Nanobody mutations at the surface of a cupin domain

The binder covers a patch of beta strands and adjoining loops on a cupin type-2 domain-containing protein from Pseudonocardiaceae, where hydrophobic side chains lie among charged ones. All structures and binding outcomes here are computed predictions, not measurements.

Target: MRTTTPLISRAADGKEAVKPDGTAVRYHLFPEYEIHWNELPDGVTQQWHHHDTIEETVYVVAGRMLLHWREDGQERTEELGAGDVARLGTAPHTWENRSGDPVRFIVFKLVLDGVDKREIFRNDKQLD

Starting nanobody: EVQLVESGGGLVQAGGSLRLSCVASGISISNDVLAWYRQPPGNERDWVATILGSSTGYADSVKGRFTVSRDNAKNTLYLQMNSLEPEDTATYYCWDSAAYIWGQGTLVTVSS

Predicted complex (target, then binder):
């Protein structure tokens, strides 16, 4: 449900976890979408997974990591560095960091409705 | 100047214990992701343990033997290492995510 005033989710107040593979996560949870801050240790490959419904988009903040995914029965690999973005779709994928430093990235999680919204993004700003 | 300084390394017999410290200066570590890594002689640097808030995580090779902790009043990260094995021989480094820096390392040698 959309609010009429800002909701502020501070880093110090959010849920925090260190996952079994060493990934450190801070969660910012809203009813309609989630934003996760992540740090993946150097030398770690995450478990392969996919989502049927959730769209994950990853923004790399610092460092580098490899995205591995499967398409049409083939494994593909791309390296992402700071400023790069990957939109994962339904592809089975994993992240590997062998860069020499931990990698910091943000994950945006939302559910798509299939509607092209570019005109809204360009035109919705109202000045006061 | 922001620095991380590890200490507490040394020579220890297999089965022994050692406690490493990492003292931060120039920053507060209270809300940071902090981690220990180790680099065995002639090998790559490996992740050992991470702490964020009250949550901790460990590499499989050290689970049950090593404990990461911190003392925010002393601005210090700790690694308690028990039941040490020769395979634990390495230079141990601390990492601070907020500053995105490494410490200088402290050598741990475990003799059989």
């Amino acid at each position: 449900m959309r609010t009429t005033t800002p909701l502020i989710s501070r880093a110090a107040d959010g849920k925090e976890a260190v996952k079994p593979d060493g990934t450190a996560v801070r969660y910012h949870l809203f009813p309609e979408y989630e934003i996760h801050w992540n740090e993946l240790p150097d030398g770690v490959t995450q478990q392969w997974h996919h989502h049927d419904t959730i769209e994950e988009t990853v923004y790399v903040v610092a460092g580098r990591m490899l995205l591995h995914w499967r398409e049409d029965g083939q494994e593909r690999t791309e390296e992402l560095g700071a400023g790069d973005v990957a939109r994962l779709g339904t592809a089975p994928h994993t992240w590997e960091n062998r860069s020499g430093d931990p990698v910091r990235f943000i994950v945006f999680k939302l559910v798509l409705d299939g509607v092209d919204k570019r005109e809204i993004f360009r035109n919705d700003k109202q000045l006061d | 100047e922001v620095q991380l300084v590890e200490s507490g390394g040394g020579l220890v017999q297999a089965g022994g214990s050692l406690r490493l410290s990492c003292v931060a200066s120039g920053i507060s570590i209270s809300n940071d992701v902090l981690a220990w890594y180790r680099q065995p002689p002639g090998n790559e640097r490996d992740w050992v343990a991470t702490i964020l808030g009250s949550s901790t995580g460990y590499a499989d090779s050290v689970k049950g033997r090593f404990t990461v902790s911190r003392d925010n009043a002393k601005n210090t990260l700790y690694l308690q290492m028990n039941s040490l094995e020769p395979e634990d021989t390495a230079t141990y480094y601390c990492w601070d995510s907020a500053a995105y820096i490494w410490g200088q390392g402290t050598l741990v040698t475990v003799s059989s």

Numbering is sequential along each chain rather than by antibody convention. Initially, the binder's CDR1 meets target Ala24, Arg26 and Trp37, CDR2 lies along target Glu16 to Val18, and CDR3 reaches target Glu39, Pro102 and Arg104. Framework aromatics cover the neighbouring loops. Each variant is made from and compared with the baseline, the best design so far.

The N31S and G53K variant is predicted to bind far more tightly than the starting baseline. In CDR2, Gly53 only grazes the target, whereas Lys53 forms a salt bridge with target Asp13 and hydrogen bonds to Glu16 and the Ala12 backbone. Ser31 in CDR1 simply keeps the backbone bond to target Arg26. A positive charge beside acidic residues plausibly helps, though neither mutation is tested alone. Both carry forward.

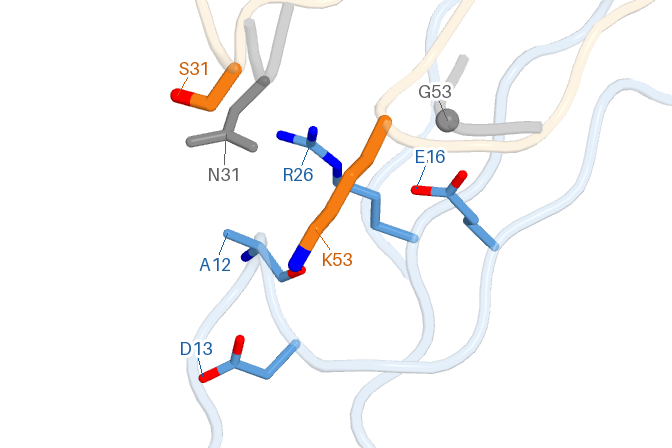
G53K and N31S, with old side chains in gray, new ones in orange, and target Ala12, Asp13, Glu16 and Arg26 in blue. The close-ups each come from a single predicted structure, whose polar contacts are dashed; the text follows the consensus of the predictions, so the two can differ.

Adding L52I and S97T is expected to make binding much weaker. In the baseline, Leu52 rests against target Glu16, and Ser97 in CDR3 hydrogen bonds to target Glu39. Both replacements branch near the backbone and might crowd these sites, but the variant has no reliable pose to inspect.

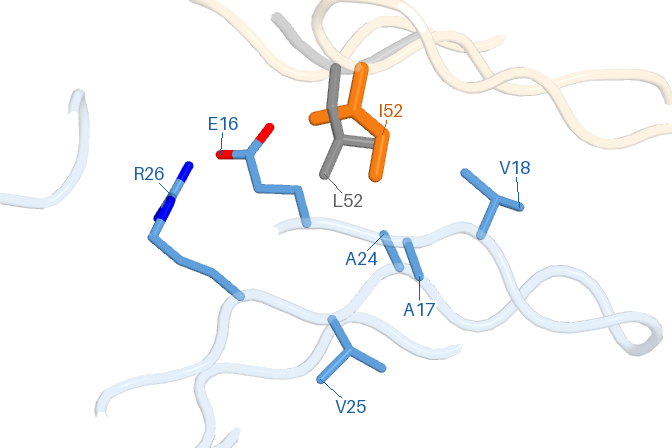
L52I beside target Glu16, Val18, Ala24 and Arg26.

For V33I with L52Y, modelled binding is far weaker. Ile33 in CDR1 exchanges target Trp37 for Ala24 and Glu39, and Tyr52 hydrogen bonds to target Arg26. However, binder Ser31 loses its bond to that arginine, and Lys53 switches its salt bridge from target Asp13 to Glu16. The added bulk may disturb its neighbours.

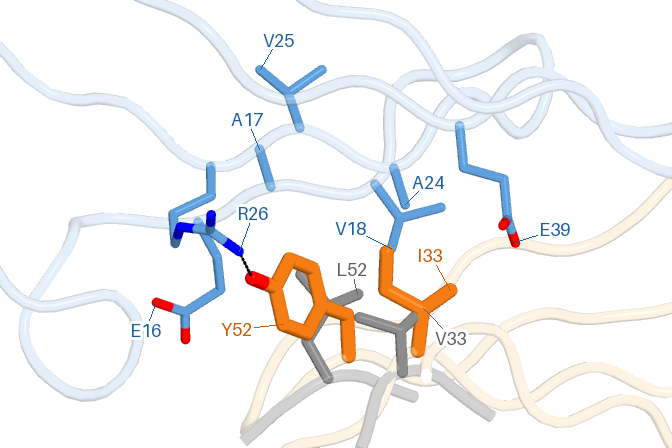
L52Y and V33I with target Glu16, Ala24, Arg26 and Glu39.

After S97A and Y100F, the binder shows a large predicted loss in affinity. Each mutation removes a CDR3 hydroxyl. Ala97 touches target Trp37 and bonds through its backbone to Arg104, but gives up Glu39. Phe100 stays against target Ala62 without the tyrosine's bonds to the Gly63 and Pro102 backbones. Nonpolar contact apparently fails to compensate.

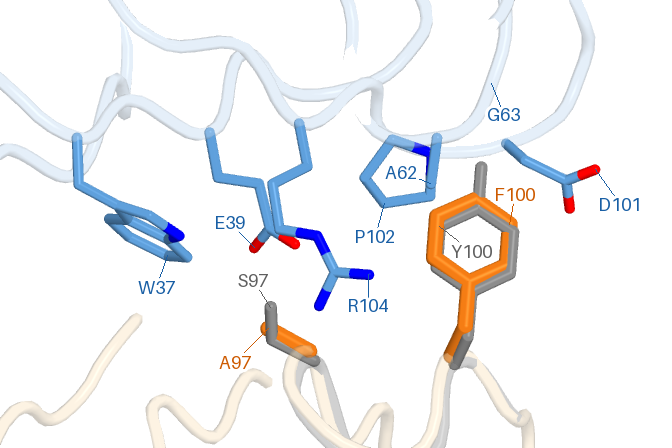
Y100F and S97A among target Trp37, Glu39, Ala62, Gly63 and Pro102.

The S97G and Y100G variant is predicted to bind less tightly than the baseline. Gly97 bonds through its backbone to target Arg104 but loses Glu39, while Gly100 gives up nearly all contact. The penalty is milder than with alanine and phenylalanine, hinting that a ring at binder position 100 contributes little.

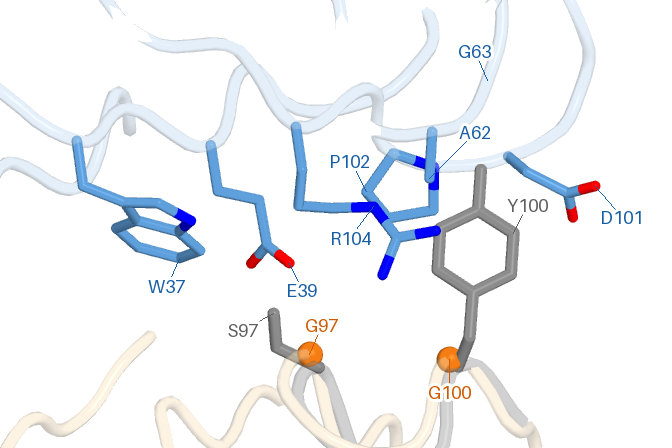
Y100G and S97G near target Glu39, Ala62, Pro102 and Arg104.

Introducing L52E and G57V into CDR2 makes computed binding much weaker. No dependable pose emerges, so the cause is uncertain. Glu52 would put a negative charge beside target Glu16, and Val57 would add bulk where glycine just brushes target Val18.

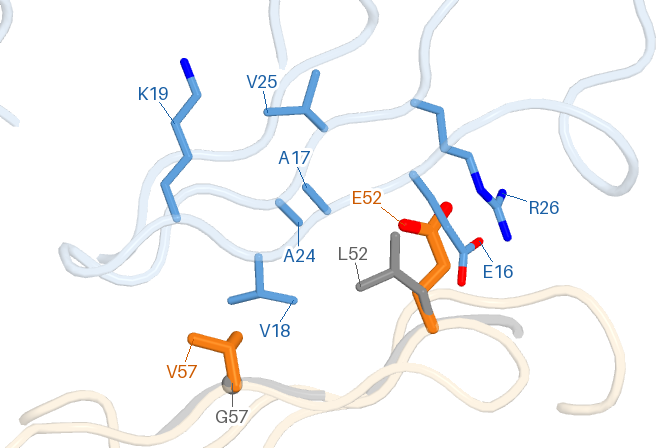
L52E and G57V laid onto the baseline pose, beside target Glu16, Val18 and Lys19.

With S31Q and S55D, the nanobody is modelled to bind far less strongly. Gln31 loses the backbone bond to target Arg26. Asp55 in CDR2 gives up serine's hydrogen bonds to target Glu16 and lies against Val18, perhaps because the carboxylates repel. The whole binder shifts, losing some framework packing too.

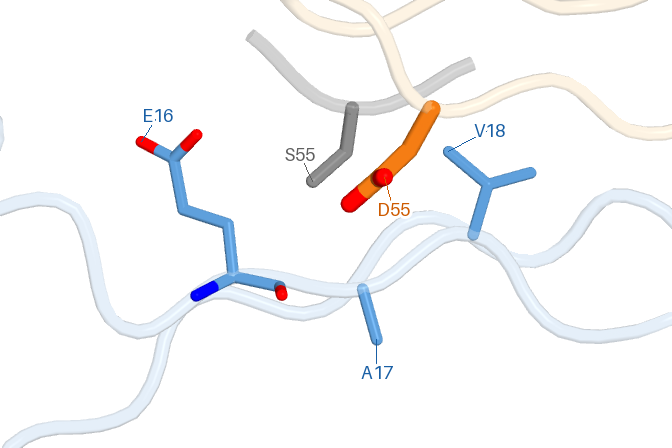
S55D alongside target Glu16, Ala17 and Val18.

After L52P and Y100R, predicted affinity falls sharply. Pro52 contacts target Val18 instead of Glu16, and Arg100 keeps the bond to the target's Pro102 backbone but not to Gly63. Binder Ser31 and Lys53 also lose their links to target Arg26 and Asp13, possibly because proline constrains CDR2.

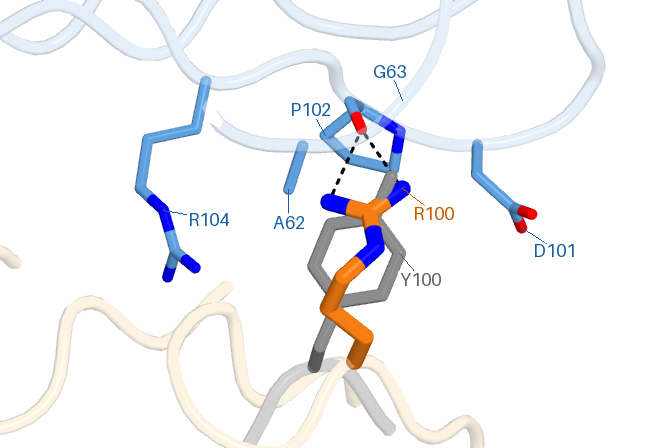
Y100R with target Ala62, Gly63, Pro102 and Arg104.

The L52M and S97L variant is expected to bind far less tightly. Leucine cannot reproduce Ser97's side-chain bond to target Glu39, while methionine offers a longer, flexible chain near target Glu16. The complex is too uncertain to show what either does.

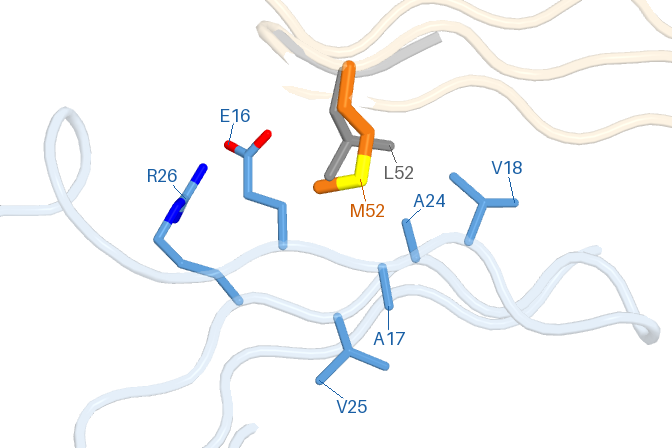
L52M facing target Glu16, Val18 and Ala24.

Adding S55E and G57Y is predicted to weaken binding greatly. Again the binder has no trustworthy placement. Glu55 would replace a hydrogen-bonding partner of target Glu16 with a like charge, and Tyr57 may be too large beside target Val18. The baseline still carries only N31S and G53K.

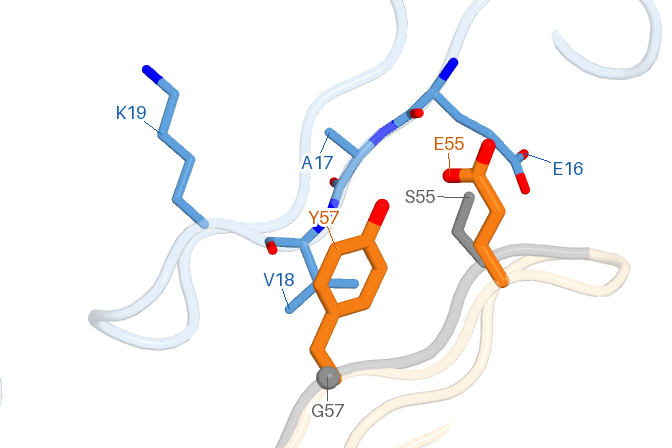
S55E and G57Y laid onto the baseline pose, along target Glu16 to Lys19.

For D32N with L52M, modelled binding is stronger than the baseline's. Met52 keeps leucine's contact with target Glu16 and extends over Val18 and Ala24, a nonpolar patch that plausibly suits its flexible chain. Binder Ser55 gains a bond to the target's Val18 backbone. Position 32 in CDR1 makes no lasting contact either way, although removing its charge could help indirectly. Both mutations join the baseline, and the earlier loss with L52M now points toward S97L.

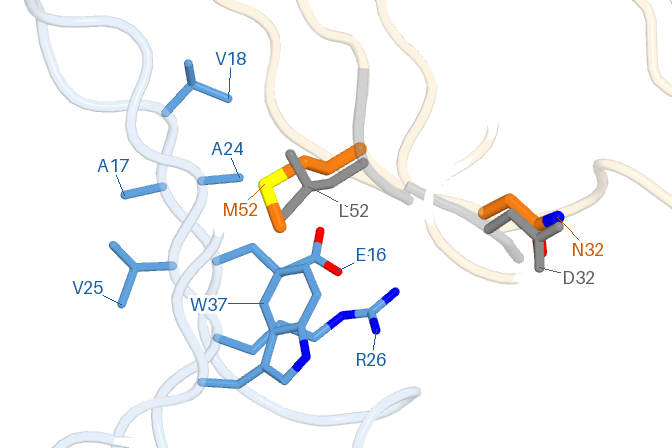
L52M and D32N with target Glu16, Val18, Ala24, Arg26 and Trp37.

After T56M and S97Q, the binder shows a large drop in computed affinity. Position 56 in CDR2 only skims target Val18 before and after. Gln97 lies against target Trp37, Glu39 and Arg104 but lacks serine's hydrogen bonds to the latter two, which seems the likelier cause.

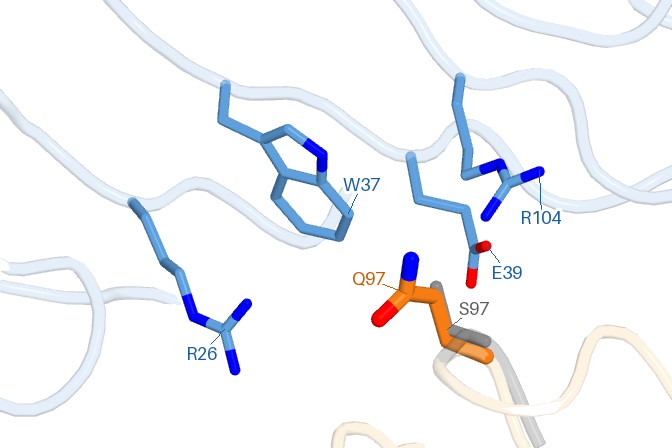
S97Q among target Arg26, Trp37, Glu39 and Arg104.

The W95R and S97H variant is predicted to bind much less tightly. In CDR3, Arg95 trades tryptophan's hydrogen bond to target Glu39 for a salt bridge with Asp101 and a bond to the Gly100 backbone. His97 retains serine's bonding partners, yet binder Tyr37, Trp47 and Tyr100 each lose a packing partner. Polar contacts apparently do not suffice when the surrounding fit changes.

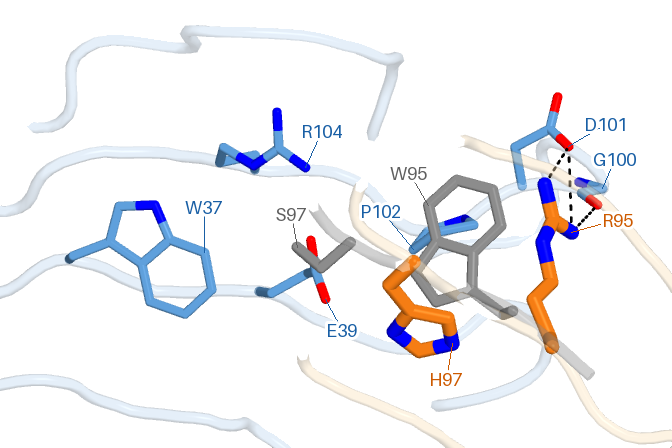
S97H and W95R with target Glu39, Gly100, Asp101, Pro102 and Arg104.

Putting M52W and S55Y into the binder is expected to make binding far weaker. Large rings replace the methionine spanning target Glu16, Val18 and Ala24 and the serine bonded to that strand's backbone. Crowding is plausible, but there is no reliable pose to confirm it.

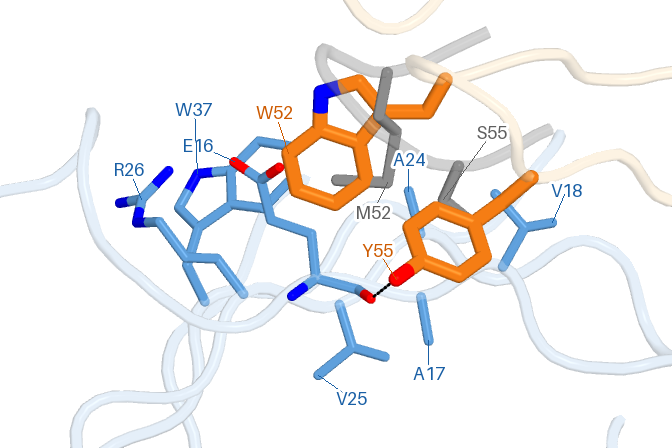
M52W and S55Y beside target Glu16, Val18, Ala24 and Arg26.

With T50Y and W95F, the nanobody is modelled to bind much less strongly. Where Thr50 in CDR2 touches only target Val18, tyrosine also reaches Gly22, Ala24 and Pro41 and hydrogen bonds to Glu39. Phe95, lacking the indole NH, loses its own bond to that glutamate, and binder Ser55 lets go of target Glu16 and Val18. The tyrosine's wider reach does not appear to offset these losses.

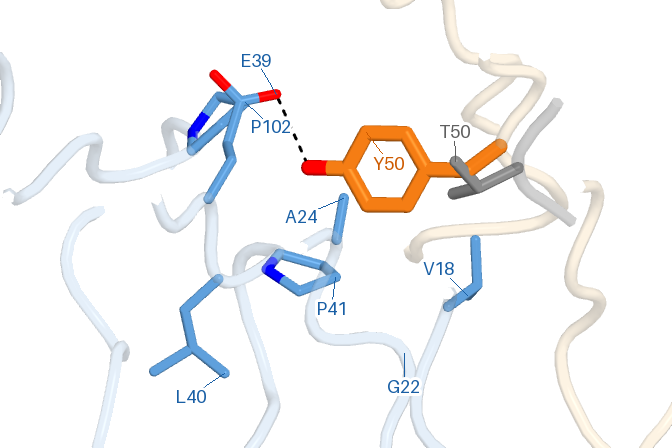
T50Y among target Val18, Gly22, Ala24, Glu39 and Pro41.

After S54K and S97A, predicted affinity falls below the baseline's. Lys54 in CDR2 keeps the backbone bond to target Glu16 but loses serine's side-chain bond, and no salt bridge replaces it. Ala97 again touches target Trp37 and forfeits Glu39. Either missing hydroxyl could account for the decline.

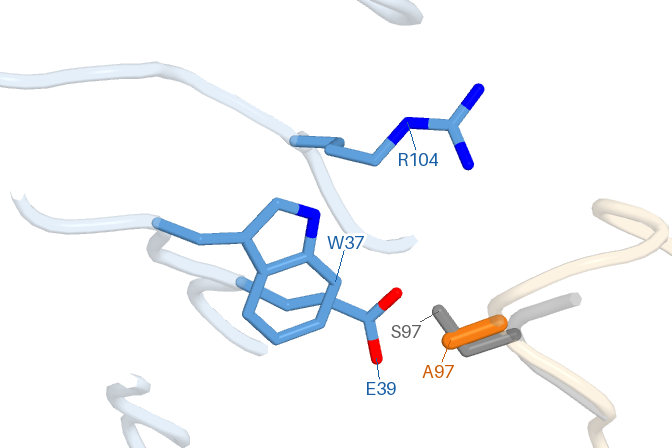
S97A with target Trp37, Glu39 and Arg104.

The T56F and Y100S variant is predicted to bind more tightly than the baseline. Ser100 gives up tyrosine's contacts with target Ala62, Gly63 and Pro102 and hydrogen bonds to target Arg104, against which binder Trp95 now also rests. Phe56, like threonine, hardly reaches target Val18. The contacts suggest that a small polar residue suits the arginine, though the two effects are not separated. Both mutations are kept.

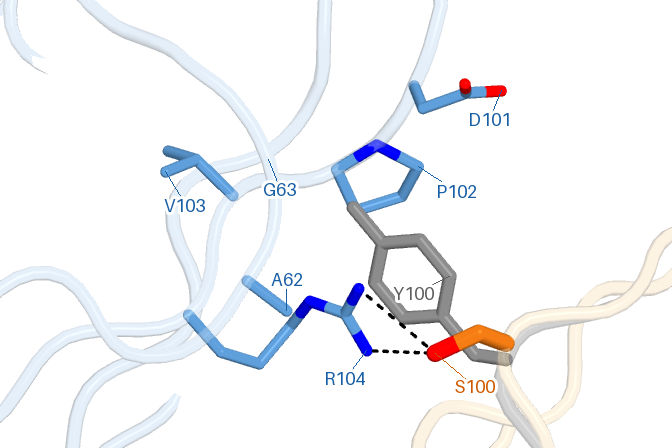
Y100S near target Ala62, Gly63, Pro102 and Arg104.

The best design overall combines N31S, D32N, L52M, G53K, T56F and Y100S. Its interface is modelled with confidence, and its predicted binding is far stronger than that of the starting nanobody.

Final nanobody: EVQLVESGGGLVQAGGSLRLSCVASGISISSNVLAWYRQPPGNERDWVATIMKSSFGYADSVKGRFTVSRDNAKNTLYLQMNSLEPEDTATYYCWDSAASIWGQGTLVTVSS

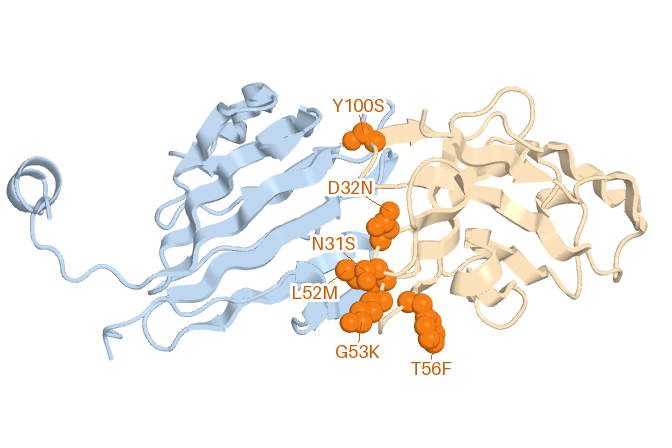
The whole final complex, with the target in pale blue, the binder in pale orange and side chains that differ from the start as orange spheres.

Since mutations come in pairs, preferences at single positions remain inferences. In CDR2, the predictions favor lysine at 53 beside target Asp13, flexible methionine at 52 over target Val18 and Ala24, and serines at 54 and 55 bonding along the target's Glu16 to Val18 strand. In CDR3, they favor Trp95 and Ser97 as partners for target Glu39, with a small hydroxyl at 100 for target Arg104. Binder Ser31 and Val33 hold target Arg26 and Trp37, while the framework's Tyr37, Trp47 and Trp102, never varied, cover target Pro41 and Pro102.

The predictions argue against acidic residues at binder positions 52 and 55, large rings at 50, 52 and 55, and, less certainly, added bulk at 57. Most consistently, they favor leaving Ser97 alone, since every variant that replaces it is predicted to bind less well, even one that keeps its hydrogen bonds.